Q: The target is an HPr domain-containing protein from Lachnospiraceae: MKERKIRLKTVQDAKDFVAKAVKCDFDIDVHFNSSFIIDGKSILGVLSLDLKNVLTIRYFGDNSDFETFLDLHDASRDSAA

The starting design is a 77-residue minibinder: NRLERILERGARGSIRIKGPESISRRDREEIIRALKNNKRELERYIRENPSESELMKELMRVVIRISDRIIRELRRQ

Computed backbone of the complex, before any changes:
Amino acid sequence: MKERKIRLKTVQDAKDFVAKAVKCDFDIDVHFNSSFIIDGKSILGVLSLDLKNVLTIRYFGDNSDFETFLDLHDASRDSAA
Amino acid sequence: NRLERILERGARGSIRIKGPESISRRDREEIIRALKNNKRELERYIRENPSESELMKELMRVVIRISDRIIRELRRQ
């Protein structure tokens, strides 16, 4: 199980996230908090999130394009401030 | 309309929020605040981006309606 913290700042970032996510052969969960979780492959789900918040991405699998996208939007150092 | 109902059913499968008795008061407040903030941002985006596809704008309007319903449901408890 991998866990990554990211920030999607724009609608285009949300579109790009879903475009990468749908190409993964594993499920991707996006956590806003412990109670609000969305399917990372759903543009409706992703658009429902407050895009400027730090989001926790959870998945089990490997996909280089998706994981490079997560690296580009990494927010693991932003969550404390 | 029929498209809106189909998209709303799809979104329910895509969005998971704990049942009302299971959500902490803190999480409830955070979710409500986030949905309200995002609704305002989507409304602004639709106004400021007339070149955005009509399909995407309609998807955003569906998200706004779903967000209002979730907020009402969370406040009921």
């Amino acid at each position: 199980m991998k866990e990554r913290k990211i920030r999607l700042k724009t609608v285009q970032d949300a579109k790009d996230f879903v475009a990468k996510a749908v190409k993964c052969d594993f499920d991707i969960d996006v956590h806003f908090n412990s109670s609000f979780i969305i399917d990372g492959k759903s543009i409706l789900g992703v658009l429902s999130l407050d895009l400027k918040n730090v989001l926790t991405i959870r998945y089990f699998g490997d996909n280089s394009d998706f994981e490079t996208f997560l690296d580009l939007h990494d927010a693991s150092r932003d969550s404390a401030a | 309309n029929r498209l809106e109902r189909i998209l709303e059913r799809g979104a329910r499968g895509s969005i998971r929020i704990k049942g009302p008795e299971s959500i902490s008061r803190r999480d409830r407040e955070e979710i409500i605040r986030a949905l309200k903030n995002n609704k305002r941002e989507l409304e602004r985006y639709i106004r400021e981006n007339p070149s955005e596809s009509e399909l995407m704008k309609e998807l955003m309007r569906v998200v706004i309606r779903i967000s209002d319903r979730i907020i009402r449901e969370l406040r009921r408890q």

How does it sit?

A: Binder residues 14 to 18 run alongside the target's strand, hydrogen bonding backbone to backbone with S35, I37 and D39. The binder's second helix covers target F32 to F36 and the loop around L49, while its third meets target V11, K15, L44 and L47. All structures and outcomes here come from computation, with no affinity measured. Each variant is compared with the template, the best design so far.

Q: What does mutating L to K at binder position 35, in the second helix, do?

A: It is predicted to be harmless, with no gain, so the template stays. Lysine keeps leucine's contact with target F36 and hydrogen bonds to the backbone of target S48, but binder N38 loses its own bond there, perhaps making an even trade.

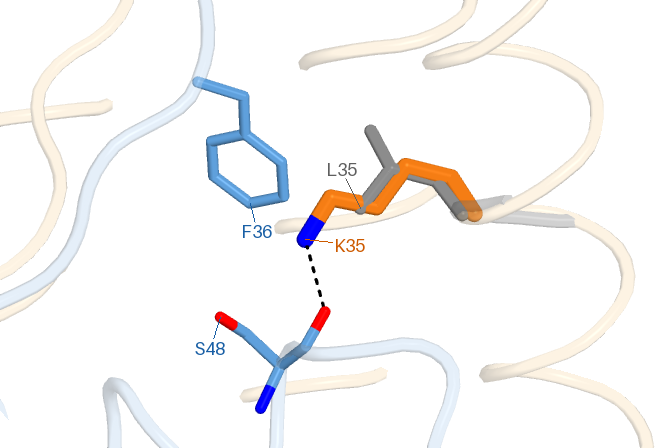
L35K with target F36 and S48, showing the old side chain in gray, the new in orange and target residues in blue. Only one of the repeated predictions is pictured each time, with dashes for its possible hydrogen bonds; the text counts only contacts that most of the models share.

Q: What about R to K at position 16, I to N at 17 and E to R at 30?

A: This variant ranks far lower. It cannot be placed reliably on the target. In the template, R16 forms a salt bridge with target D29, I17 lies against target F36, and E30 hydrogen bonds to target N33. Any of the mutations could be responsible.

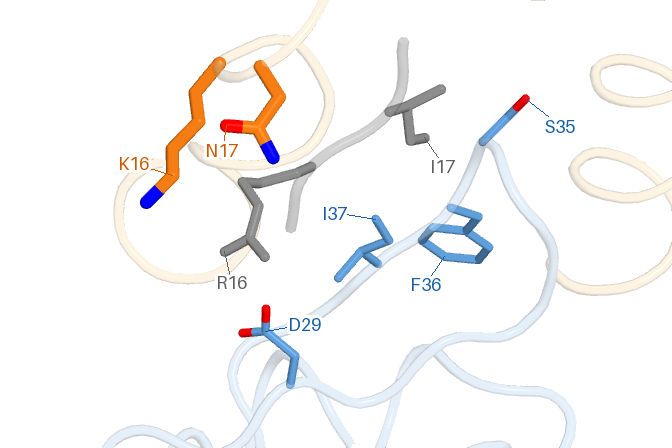
R16K and I17N, overlaid on the earlier pose, with target D29, S35, F36 and I37.

Q: And D to H at position 27, Y to M at 45 and V to I at 63?

A: The modelled interface deteriorates sharply. Yet histidine keeps aspartate's hydrogen bonds to target S34 and S35, methionine still meets target V11, and isoleucine retains valine's partners. Binder residues 27 and 31 rest less on target S35, but that hardly explains so large a drop.

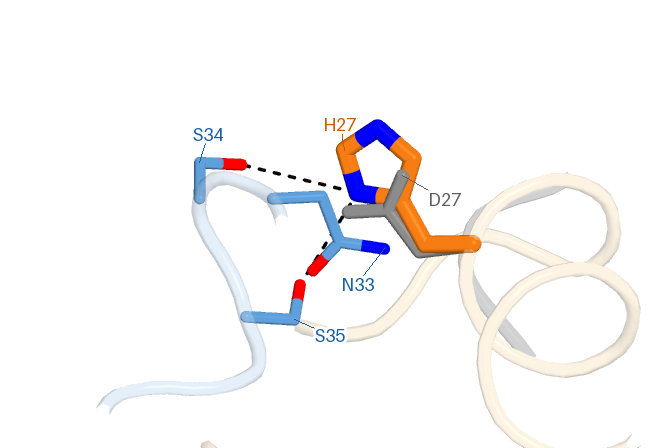
D27H with target N33, S34 and S35.

Q: How about Y to L at position 45, E to D at 52 and V to A at 63?

A: Together they are predicted to be harmful. Leucine only grazes target V11, aspartate loses the salt bridge to target K15, and alanine keeps target L47 but gives up L44 and S48. All three side chains are shorter, so lost reach is a plausible cause.

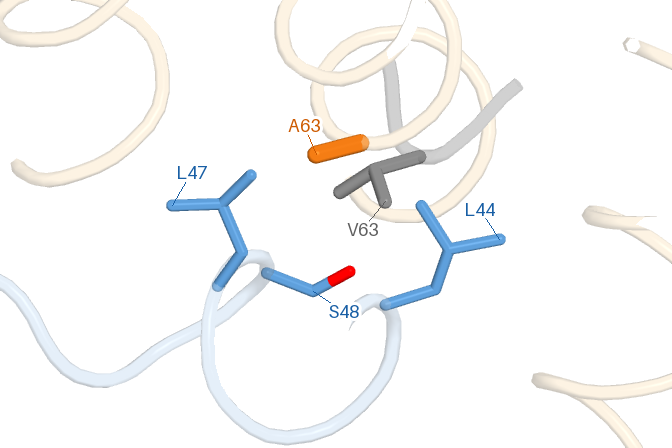
V63A with target L44, L47 and S48.

Q: What happens with L to M at position 7, in the first helix?

A: The ranking is essentially unchanged, and the template stands. Leucine touches target L44, whereas methionine finds no lasting partner, suggesting that this contact is dispensable.

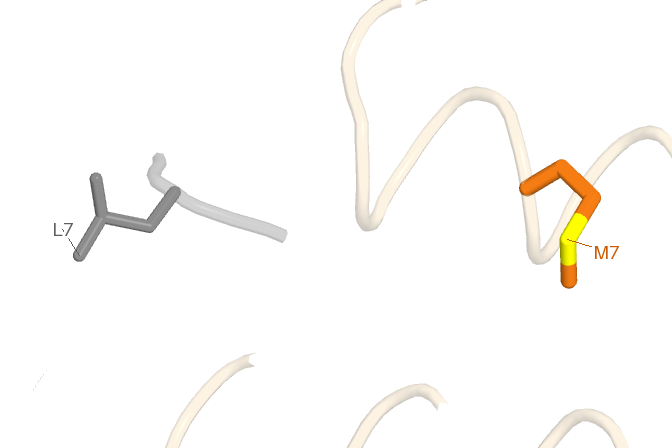
L7M, with the old binder overlaid on the new pose and no target residue near enough to draw.

Q: And I to M at position 23, in the loop after the strand?

A: The variant ranks higher and becomes the template. Both residues lie against target S35. Flexible, unbranched methionine may fit more comfortably, though the contacts show no difference.

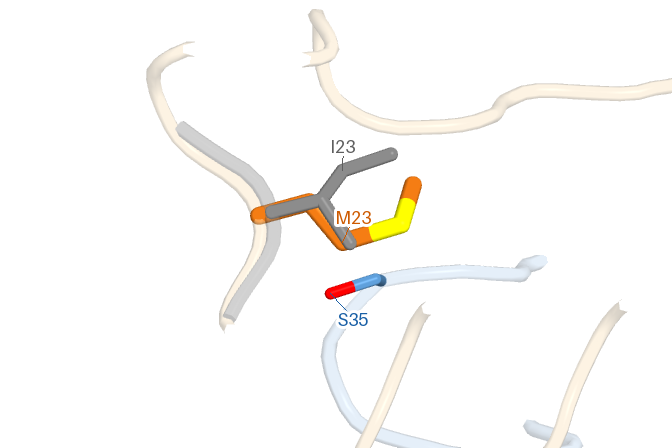
I23M with target S35.

Q: What of L to R at position 7 with A to V at 34?

A: The pair is predicted to be very harmful. Neither residue at 7 holds a stable target contact here. In the second helix, valine keeps alanine's contact with target F32 and adds L49, while binder I15 loses target I38. Valine may crowd the interface, but the arginine cannot be excluded.

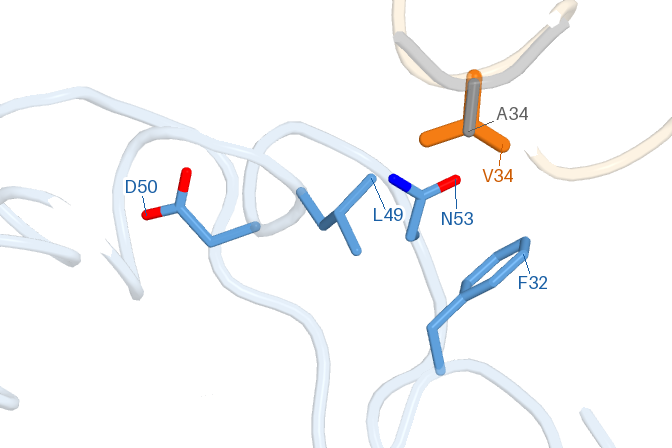
A34V with target F32, L49, D50 and N53.

Q: How do G to R at position 10, I to M at 17 and M to F at 56 fare?

A: The modelled interface improves, and all three enter the template. In the third helix, methionine at 56 meets only target K15, whereas phenylalanine also reaches V11 and L47. M17 keeps target F36, and R10 brushes target L44. A broad ring covering nonpolar surface is an appealing explanation, although no variant isolates it.

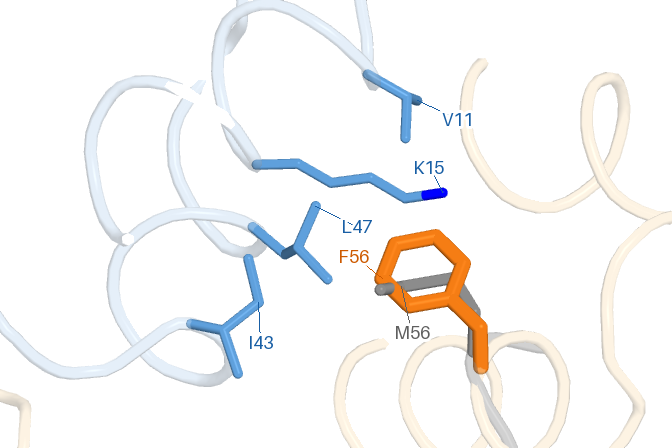
M56F with target V11, K15, I43 and L47.

Q: What about I to Q at position 15 and Y to F at 45?

A: This variant ranks lower. Glutamine keeps target F36 and gains a hydrogen bond to S48, but loses isoleucine's contact with I38. Phenylalanine meets target V11 as tyrosine does. A polar group may suit the hydrophobic site at 15 poorly, though the missing tyrosine hydroxyl could also matter.

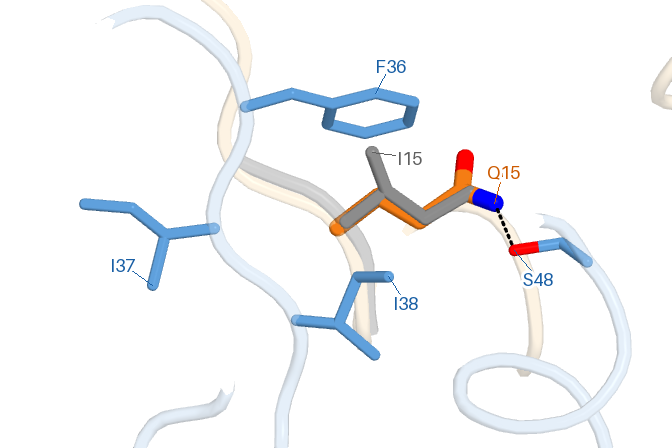
I15Q with target F36, I37, I38 and S48.

Q: And E to Q at position 41, in the second helix?

A: It makes no real difference to the ranking and is not kept. Glutamate only skims target K52, while neutral glutamine hydrogen bonds to target D50 without evident benefit.

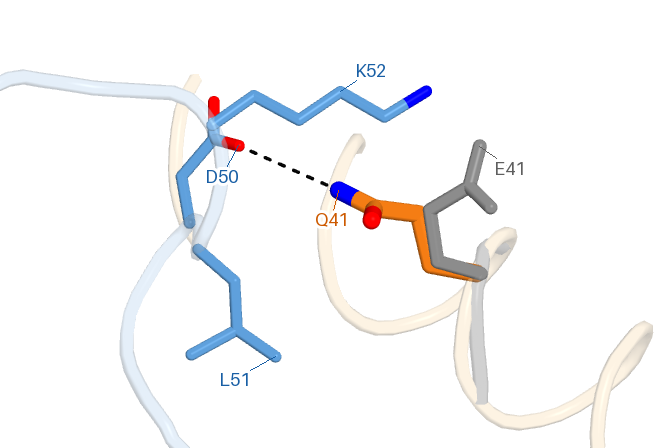
E41Q with target D50, L51 and K52.

Q: What comes of S to L at position 14, R to N at 16 and M to S at 60?

A: The modelled interface deteriorates greatly. Leucine touches target I38 but loses serine's hydrogen bonds to D39 and S42. Asparagine drops arginine's links to target D29 and I37, and binder K18 loses its backbone bond to target S35. Serine at 60 gives up only faint contacts, so the lost strand pairing is the likelier cause.

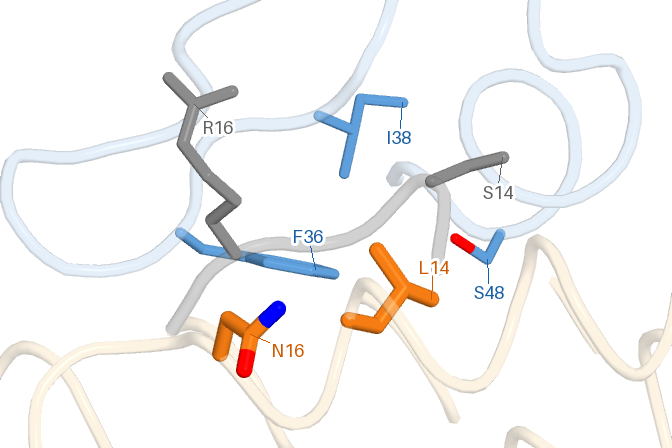
S14L and R16N, with the old binder overlaid on the new pose, beside target F36, I38 and S48.

Q: How does L to K at position 35 do on the current template?

A: This time it ranks lower. Leucine now only grazes target F36 and S48. Lysine rests on F36 and again displaces binder N38's bond to the S48 backbone. The similar contacts leave the difference unexplained, but a mutation's effect can depend on its background.

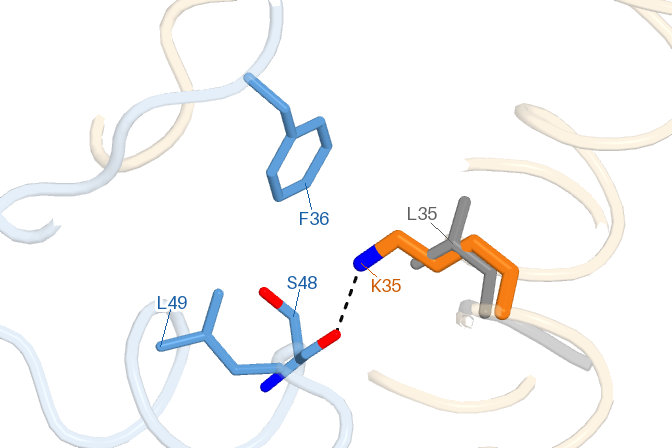
L35K with target F36, S48 and L49.

Q: And E to L at position 30 with N to M at 38?

A: They are predicted to be harmful. Leucine loses glutamate's hydrogen bond to target N33. Methionine spreads along target L47 to L51, but cannot replace asparagine's bonds to the L47 and S48 backbone. Binder D27 also loses its bond to target S34. Extra nonpolar contact apparently fails to repay these losses.

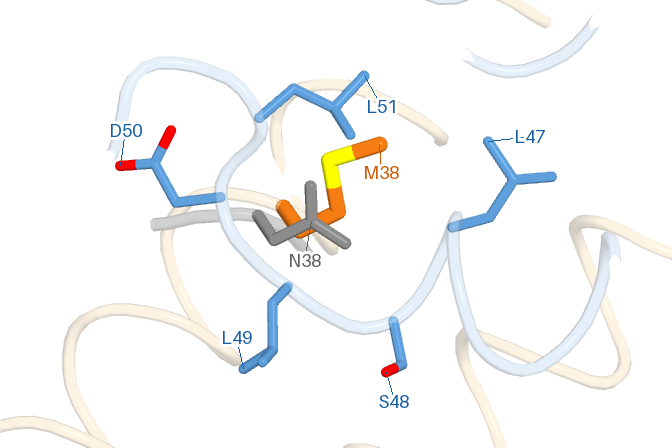
N38M with target L47, S48, L49, D50 and L51.

Q: What about A to G at position 34 and I to V at 66?

A: The pair is predicted to be helpful and joins the template. Glycine has only a light touch on target F32 compared with alanine, and binder S14 gains a hydrogen bond to the backbone of target G45. Neither residue at 66 steadily contacts the target. Less bulk at 34 may let the binder settle, consistent with the valine result, but neither variant separates its mutations.

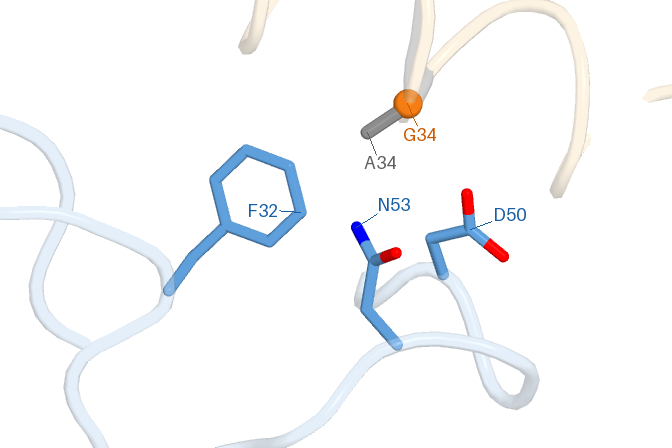
A34G with target F32, D50 and N53.

Q: And E to Q at position 41 with L to E at 59?

A: The variant ranks about level, leaving the template in place. Position 41 trades what is now a salt bridge with target K52 for a hydrogen bond to D50. Glutamate at 59 touches target L44 as leucine does, perhaps through its carbon chain.

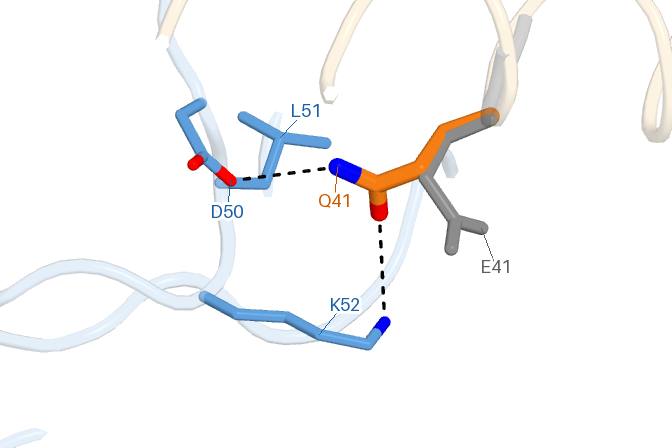
E41Q with target D50, L51 and K52.

Q: What does I to P at position 15 do?

A: It ranks much lower. Proline still meets target F36 and I38, but neighbouring binder S14 loses its hydrogen bonds to target D39 and S42, and binder A11 leaves target L44. Proline's ring restricts the backbone and probably distorts the strand.

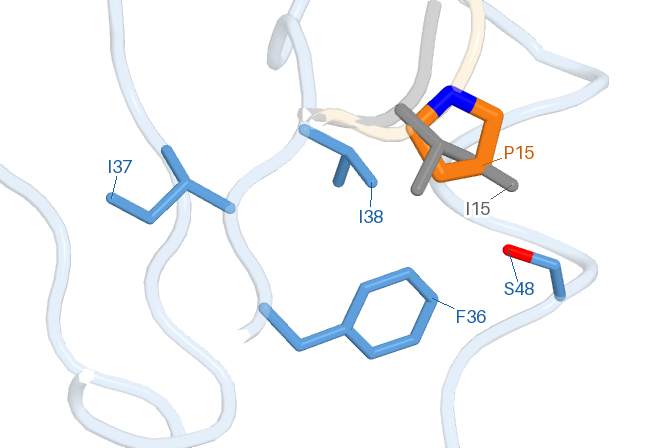
I15P with target F36, I37, I38 and S48.

Q: Which design comes out best?

A: The template carrying R10, M17, M23, G34, F56 and V66 ranks far higher than the start, with a confidently predicted interface. Its sequence is: NRLERILERRARGSIRMKGPESMSRRDREEIIRGLKNNKRELERYIRENPSESELFKELMRVVIRVSDRIIRELRRQ

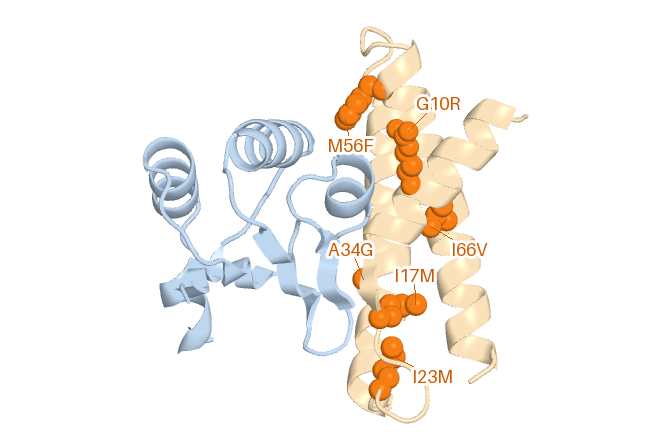
The final complex, with the target in pale blue, the binder in pale orange and side chains that differ from the start as orange spheres.

Q: What does this target want from a binder?

A: The predictions favor intact strand pairing along binder positions 14 to 18, with serine at 14, hydrophobic side chains at 15 and 17 against target F36, and arginine at 16 facing target D29. They favor methionine at 23, hydrogen bonding from binder D27, E30 and N38, and very little bulk at 34. Binder Y45, F56 and V63 cover the target's helical patch, and E52 pairs with target K15. Much of this rests on combined mutations, so individual preferences are tentative.

Positions 41 and 59 appear tolerant. The predictions argue against proline in the strand, lysine at 35 in the improved background, shortening 45, 52 and 63 together, and exchanging hydrogen bonds for nonpolar bulk.